# Mutating a minibinder against a mitogen-activated protein kinase

The target is a mitogen-activated protein kinase: MSLRVRPGYSRQEVNKTSWEVPDRYRDLKQVGSGAYGTVCSATDSRTGAKVAIKKLYRPFQSEIFAKRAYRELRLLKHMKHENVIGLLDVFTADLSLDRFLDFYLVMPFMGTDLGKLMKMHKLSEDKIQYLVYQMLKGLKYIHSAGIIHRDLKPGNLGINQDCELKVNFTSH

The starting binder: VSEEAKKFPSLKVFLDYKLERLEAANDAYLEAIASGASEEEQKAAFRRFLEAFFQVIEAFYMLNQ

The two are predicted to dock like this:
């Protein structure tokens, strides 16, 4: 068993799973999990911003999961718009190709989504209009980039504490 | 910084190069499947895709140091 983490990385346990992430990302808290990944929130100590880190567990064990991993990386890297989730960073703790099993995607932390917000809050008409405006800008950008979103629903519209909305077509 | 990366004007240009290679490797793998290439050829194309994927992640590591 290796005693050494990759230089500049720290190991933590998140939901009984080992996470090895760059030291810049601190205060990891699990905020979601699914069939092919676990998501943590974290603080990026270089910028002070909250981020979401998605661990893709052994996506290269099957062609289907490998294709999904590639597609997610490609789409996130391509997205450069204030109302669309984009890629901030990608990393692996695996030191060589022969040991390459897992990797991590870093994106902006949203905190909540439109579905949760609609169930919990009485939003003013002004806030609703502001959120809808942002959604339409994000969708316009996605369409202009030639991308067809698969499943637009309130849960795919992330909203942060500053009432900024980002379309997220890659997470569940 | 690797010797390969030093041949580029910047790490951002190096990363873009690795992303282009990853796209090409993915296309080659999909073509091997669609054309019914041998199992050995499909496995070799997948390994080259995996290598290109790992190299993109390593380029991100260099850029973010």
């Amino acid at each position: 068993m290796s005693l050494r983490v990759r230089p500049g990385y720290s190991r933590q346990e998140v939901n009984k799973t080992s996470w090895e992430v760059p030291d810049r990302y601190r205060d990891l808290k699990q905020v979601g999990s699914g069939a092919y990944g676990t998501v943590c929130s974290a603080t990026d100590s270089r910028t002070g911003a909250k981020v979401a880190i998605k661990k893709l567990y052994r996506p290269f064990q099957s062609e289907i999961f490998a294709k999904r991993a590639y597609r997610e990386l490609r789409l996130l890297k391509h997205m450069k718009h204030e109302n669309v989730i984009g890629l901030l960073d990608v990393f692996t703790a695996d030191l060589s190709l022969d040991r390459f099993l897992d990797f991590y995607l870093v994106m902006p932390f949203m905190g909540t989504d439109l579905g949760k917000l609609m169930k919990m809050h009485k939003l003013s008409e002004d806030k609703i209009q502001y959120l809808v405006y942002q959604m339409l800008k994000g969708l316009k950008y996605i369409h202009s980039a030639g991308i067809i979103h698969r499943d637009l629903k309130p849960g795919n519209l992330g909203i942060n504490q500053d009432c900024e909305l980002k379309v997220n077509f890659t997470s569940h | 910084v690797s010797e390969e990366a030093k041949k580029f004007p910047s790490l951002k240009v190096f990363l873009d190069y690795k992303l282009e290679r990853l796209e090409a490797a993915n296309d080659a793998y999909l073509e091997a499947i669609a054309s019914g290439a041998s199992e050995e050829e499909q496995k070799a194309a997948f390994r080259r895709f995996l290598e290109a994927f790992f190299q993109v992640i390593e380029a991100f590591y260099m850029l973010n140091q």

Every structure and every effect on binding here is a computed estimate, and none has been measured.

## Y61I

Problem: What does Y61I do to the predicted strength of the complex?

Solution: It strengthens it greatly, and this variant becomes the incumbent, the design we build on. On binder helix 3, tyrosine rests against target R6 and Y9. Isoleucine keeps R6 and trades Y9 for F91, while binder F53 loses target F100. A compact, branched hydrophobe seems to fit better here.

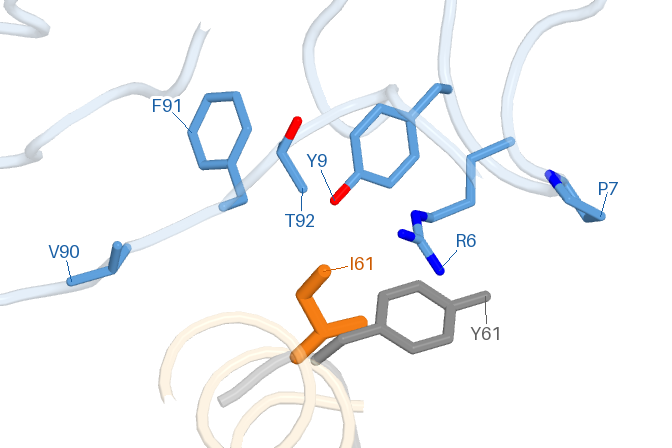
Y61I, with the old side chain gray, the new one orange, and target residues including R6, Y9 and F91 blue. The close-ups each come from a single predicted structure, whose polar contacts are dashed; only those that persist from model to model count as bonds in the text.

## E23I + L30D

Problem: Can you tell me whether E23I + L30D improves the predicted affinity?

Solution: Yes, it improves, and both helix 2 mutations carry forward. Binder E23 only grazes target Y70, whereas I23 lies against target R74. Binder D30 turns a glancing contact with target K67 into a salt bridge, and binder N26 gains a hydrogen bond to that lysine. Charge pairing plausibly helps, but neither mutation is tested alone.

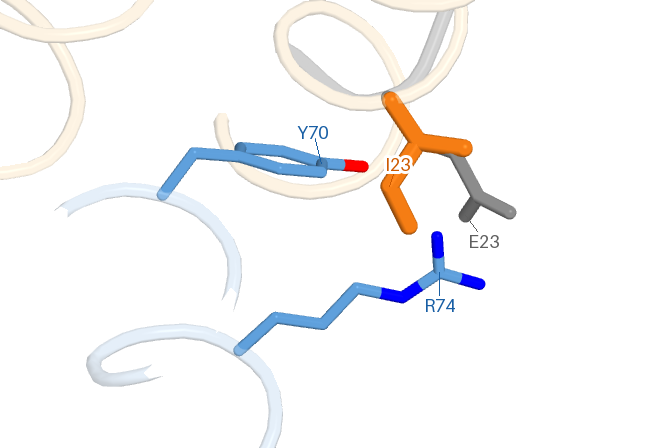
E23I beside target Y70 and R74.

## F49E

Problem: Does F49E reduce predicted binding?

Solution: Yes, sharply, so the incumbent stays. On binder helix 3, F49 leans against target Y70. With glutamate, the binder cannot be placed reliably, so we have no new contacts to read. The likely cost is putting a charge where a ring covers the target's surface.

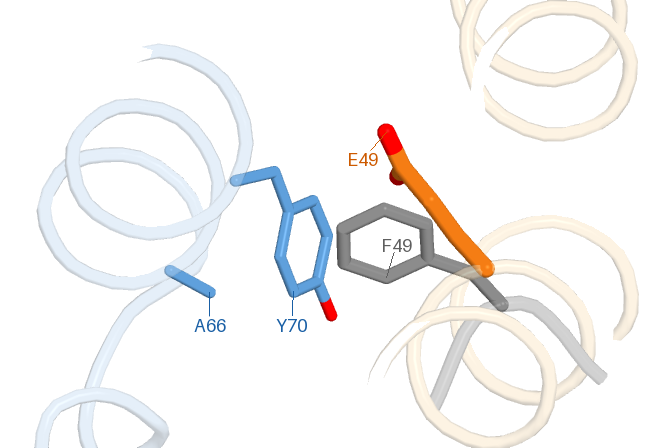
F49E beside target A66 and Y70.

## F49Y + F60G

Problem: Is F49Y + F60G expected to be a poorer binder than the incumbent?

Solution: No, an equivalent one, and we keep neither mutation. Binder Y49 retains target Y70, reaches target F60 and hydrogen-bonds to the backbone of target A66. Further along helix 3, the binder's own F60 gives up its packing against target K77, L87 and V90, leaving a glycine that hardly meets the target. A gain may be offsetting a loss.

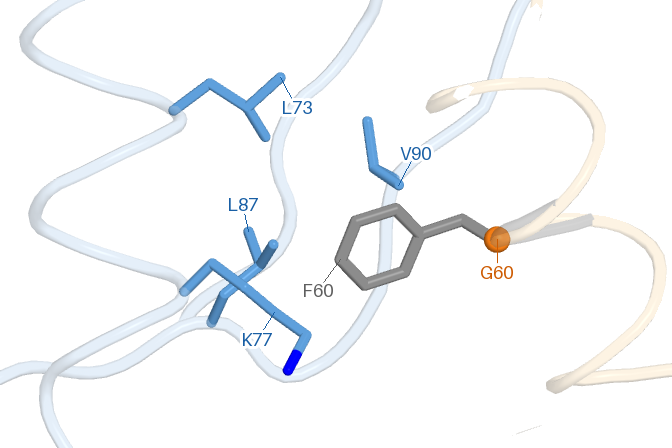
Binder F60G beside target K77, L87 and V90.

## N64W

Problem: Does N64W represent an improvement in modelled binding?

Solution: No, a large regression, and N64 stays. At the end of binder helix 3, both residues touch target D89 and make a backbone hydrogen bond to target R46. Only asparagine also hydrogen-bonds to D89. Losing that bond, or accommodating a bulky ring, probably explains the drop.

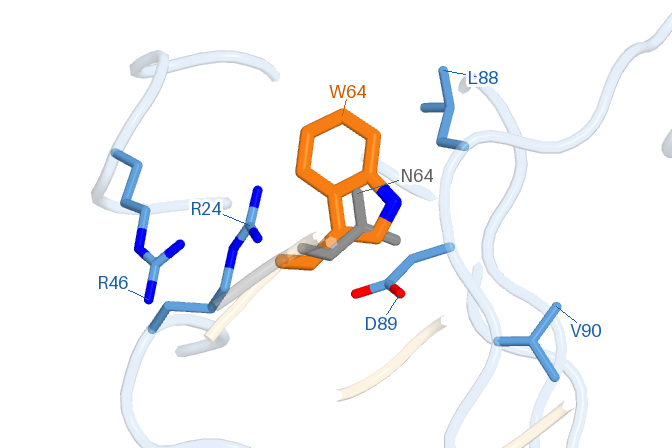
N64W beside target R46 and D89.

## L19M

Problem: What does L19M do to the computed strength of the complex?

Solution: It strengthens it, and M19 joins the incumbent. On binder helix 2, leucine touches target K77, while methionine spans both R74 and K77. Binder R47 loses its contact with target L97. The longer, flexible side chain may suit the hydrocarbon stems of the two basic residues.

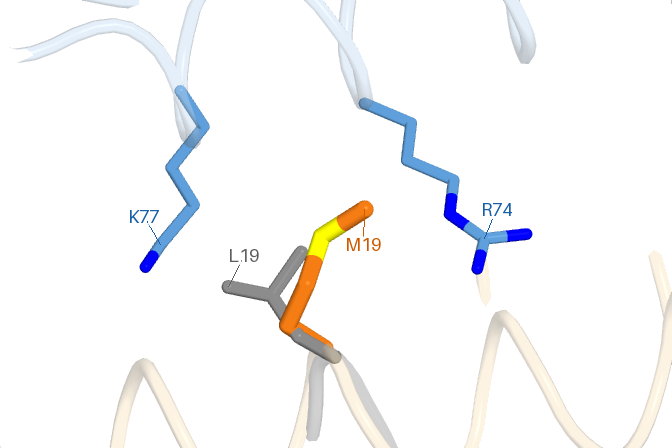
L19M beside target R74 and K77.

## L15F

Problem: Would you expect L15F to improve affinity?

Solution: No, predicted affinity drops, so we keep L15. Either residue on binder helix 2 touches target K77. With phenylalanine, however, binder M19 and F60 both lose that lysine, and binder N64 stops packing against target D89. The ring may crowd a shared site.

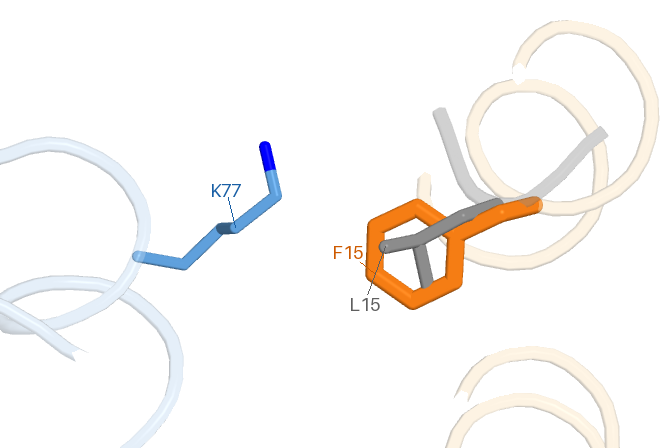
L15F beside target K77.

## F54W

Problem: Does F54W reduce modelled binding?

Solution: No, it holds, and the incumbent is unchanged. From binder helix 3, F54 meets a target loop at S96, L97 and F100. Tryptophan adds target T92, D94 and L95, so notice that wider contact need not bring a predicted gain.

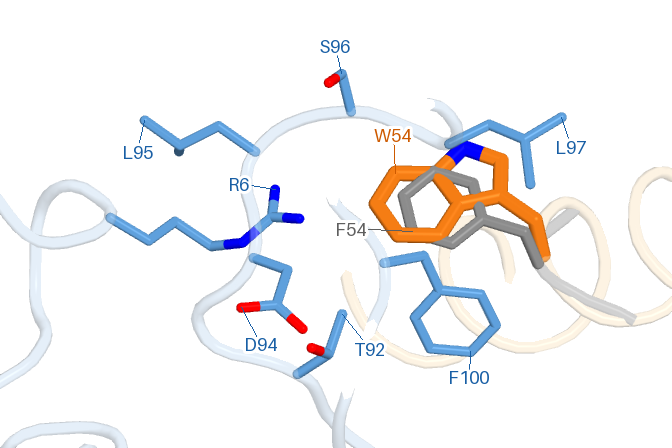
F54W beside target T92, D94, L95, S96, L97 and F100.

## F49W

Problem: Is F49W predicted to bind more poorly than the incumbent?

Solution: No, about equally, and F49 stays. Tryptophan keeps target Y70 and adds target F60 and A66, but binder F46 loses target E63 and A66. The larger ring appears to take over some of its neighbor's surface.

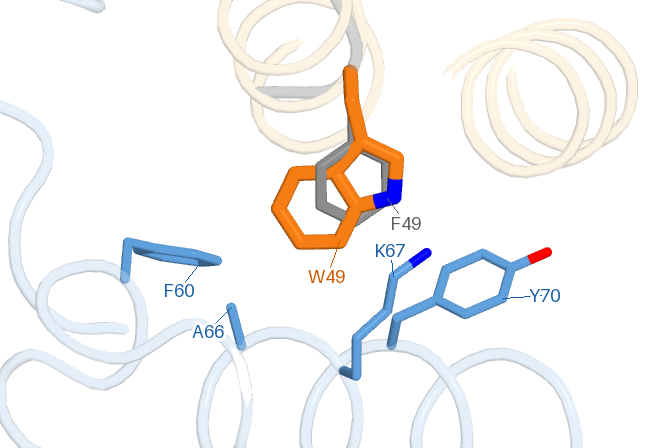
F49W beside target F60, A66 and Y70.

## F54Y

Problem: Is F54Y an improvement in predicted binding?

Solution: No, it is neither better nor worse, and we keep F54. Tyrosine preserves the ring's packing and adds hydrogen bonds to the target backbone at D94, L95 and S96. These may only repay the cost of taking polar groups out of water.

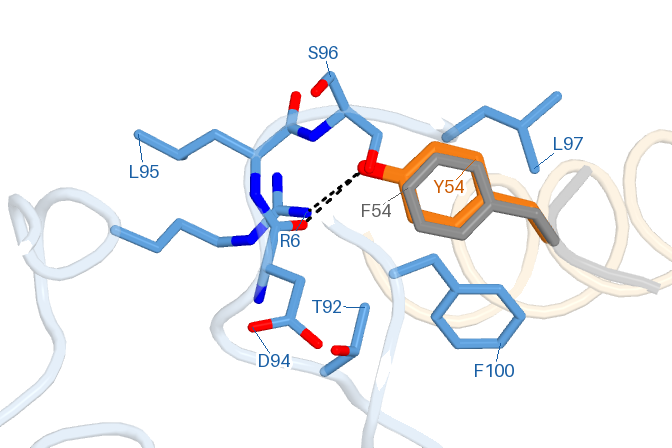
F54Y beside target D94, L95, S96, L97 and F100.

## L22I

Problem: What does L22I do to the modelled strength of the complex?

Solution: Nothing notable, so L22 remains. Both isomers sit against target Y70 from binder helix 2, suggesting that the branch point matters little. New contacts elsewhere, such as binder F49 with target A66, bring no evident benefit.

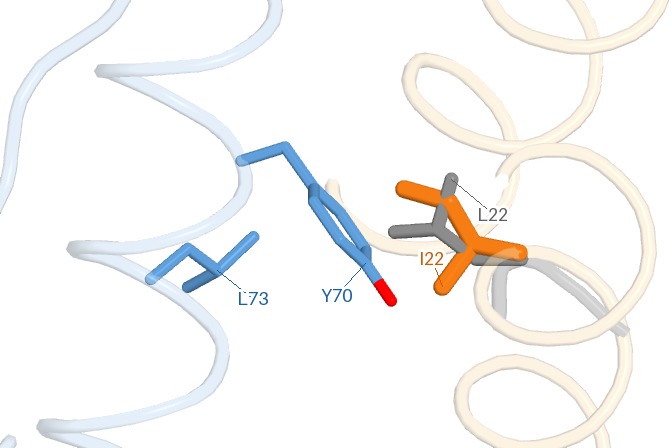
L22I beside target Y70 and L73.

## N26R + F54L

Problem: Can you say whether N26R + F54L improves affinity?

Solution: Predicted affinity falls steeply, and the incumbent stands. The binder shifts on the target. Its N26, on helix 2, contacts target K67 and Y70, but R26 lands by the like-charged target R6 and bonds to the backbone of target D94. Binder residue 54 leaves its loop contacts for target Y70, L73, R74 and K77. We cannot assign this rearrangement to either mutation alone.

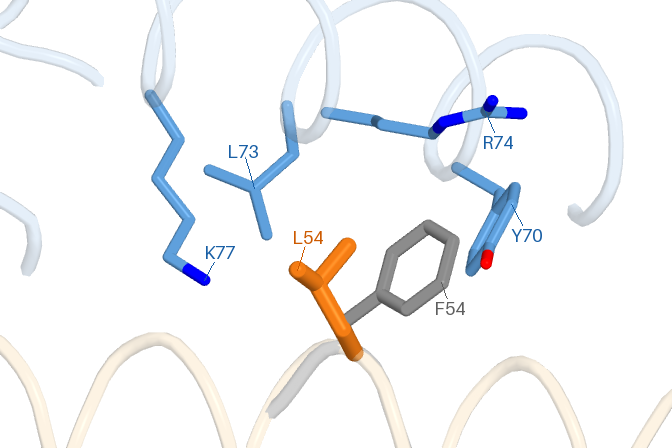
F54L, with the old binder laid onto the new pose, beside target Y70, L73, R74 and K77.

## Y29Q

Problem: Does Y29Q reduce computed binding?

Solution: No, it holds steady, and Y29 stays. On binder helix 2, tyrosine rests against target E63, whereas glutamine hydrogen-bonds to target E63 and K67. Polar bonds seem to replace ring packing at about equal value.

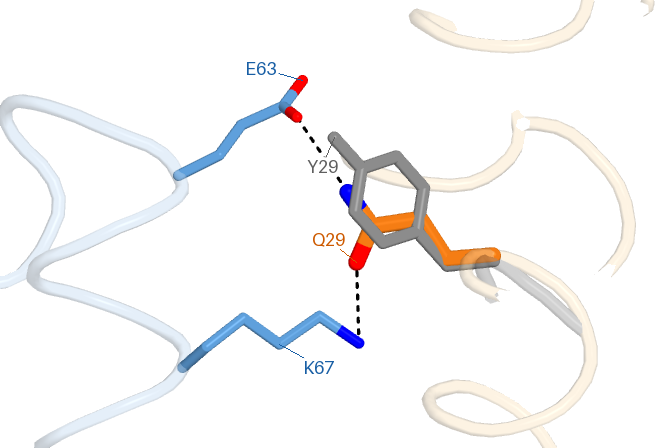
Y29Q beside target E63 and K67.

## F60M

Problem: Is F60M predicted to be a poorer binder than the incumbent?

Solution: Yes, so we keep the ring. Binder F60 contacts target K77, L87 and V90, while methionine keeps V90, picks up D89 and loses the rest. That lost packing probably matters. If so, F49Y may have compensated for it in the earlier glycine variant.

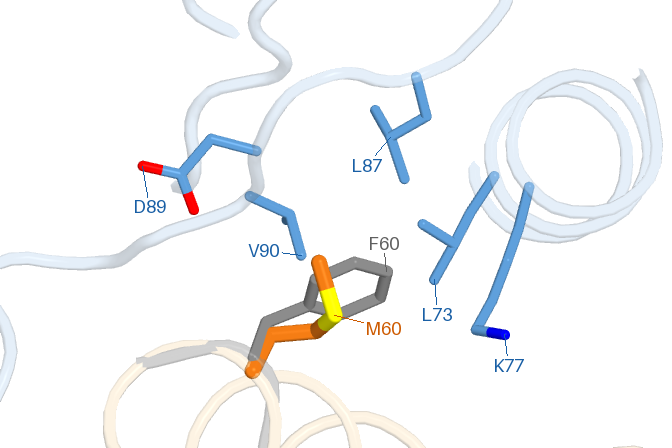
Binder F60M beside target K77, L87, D89 and V90.

## E58D

Problem: Does E58D represent an improvement in expected binding?

Solution: No, it comes out level, and E58 remains. On binder helix 3, glutamate forms a salt bridge with target R6, which the shorter aspartate scarcely reaches. The bridge apparently contributes little, though binder R47 also regains target L97.

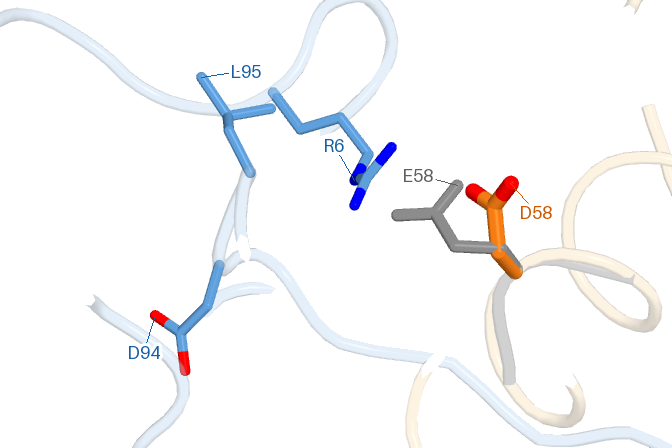
E58D beside target R6, D94 and L95.

## I23M

Problem: What does I23M do to the predicted strength of the complex?

Solution: Very little, and we keep I23. This binder position exchanges target R74 for Y70, and the two packing arrangements appear comparable.

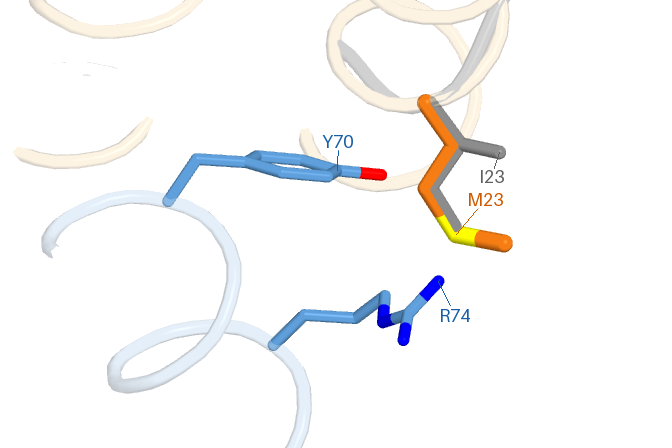
I23M beside target Y70 and R74.

## What the target wants

The best variant in the series is Y61I + E23I + L30D + L19M, predicted to bind far better than the start, with a confidently modelled interface.

Its sequence: VSEEAKKFPSLKVFLDYKMERLIAANDAYDEAIASGASEEEQKAAFRRFLEAFFQVIEAFIMLNQ

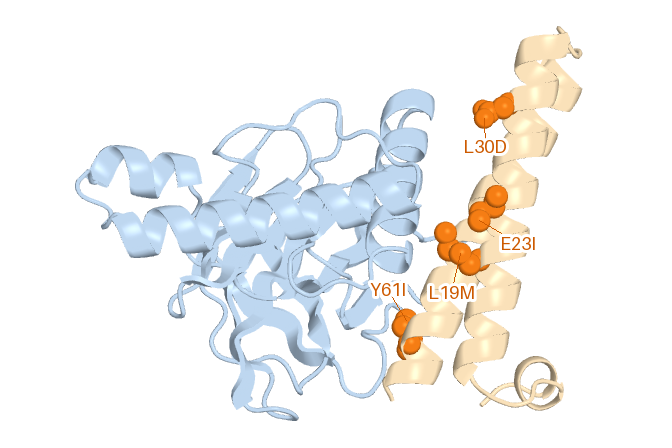
The final complex, with the target pale blue, the binder pale orange and side chains that differ from the start as orange spheres.

The predictions favor a hydrophobic face on binder helix 3. F53 and I57 sit at its center, though neither is varied here. Around them, the favored choices are aromatics at 49 and 54, phenylalanine at 60 and isoleucine at 61, with asparagine at 64 to hydrogen-bond to target D89.

On binder helix 2, they favor leucine at 15 and methionine at 19 near target K77, plus a hydrophobe at 23 together with aspartate at 30, which pairs with target K67. Binder positions 22, 29 and 58 tolerate the alternatives tried.

They disfavor binder glutamate at 49, bulky rings at 15 and 64, methionine at 60, and N26R + F54L as a pair. Enlarging the rings at 49 or 54 adds contacts without improving predicted binding.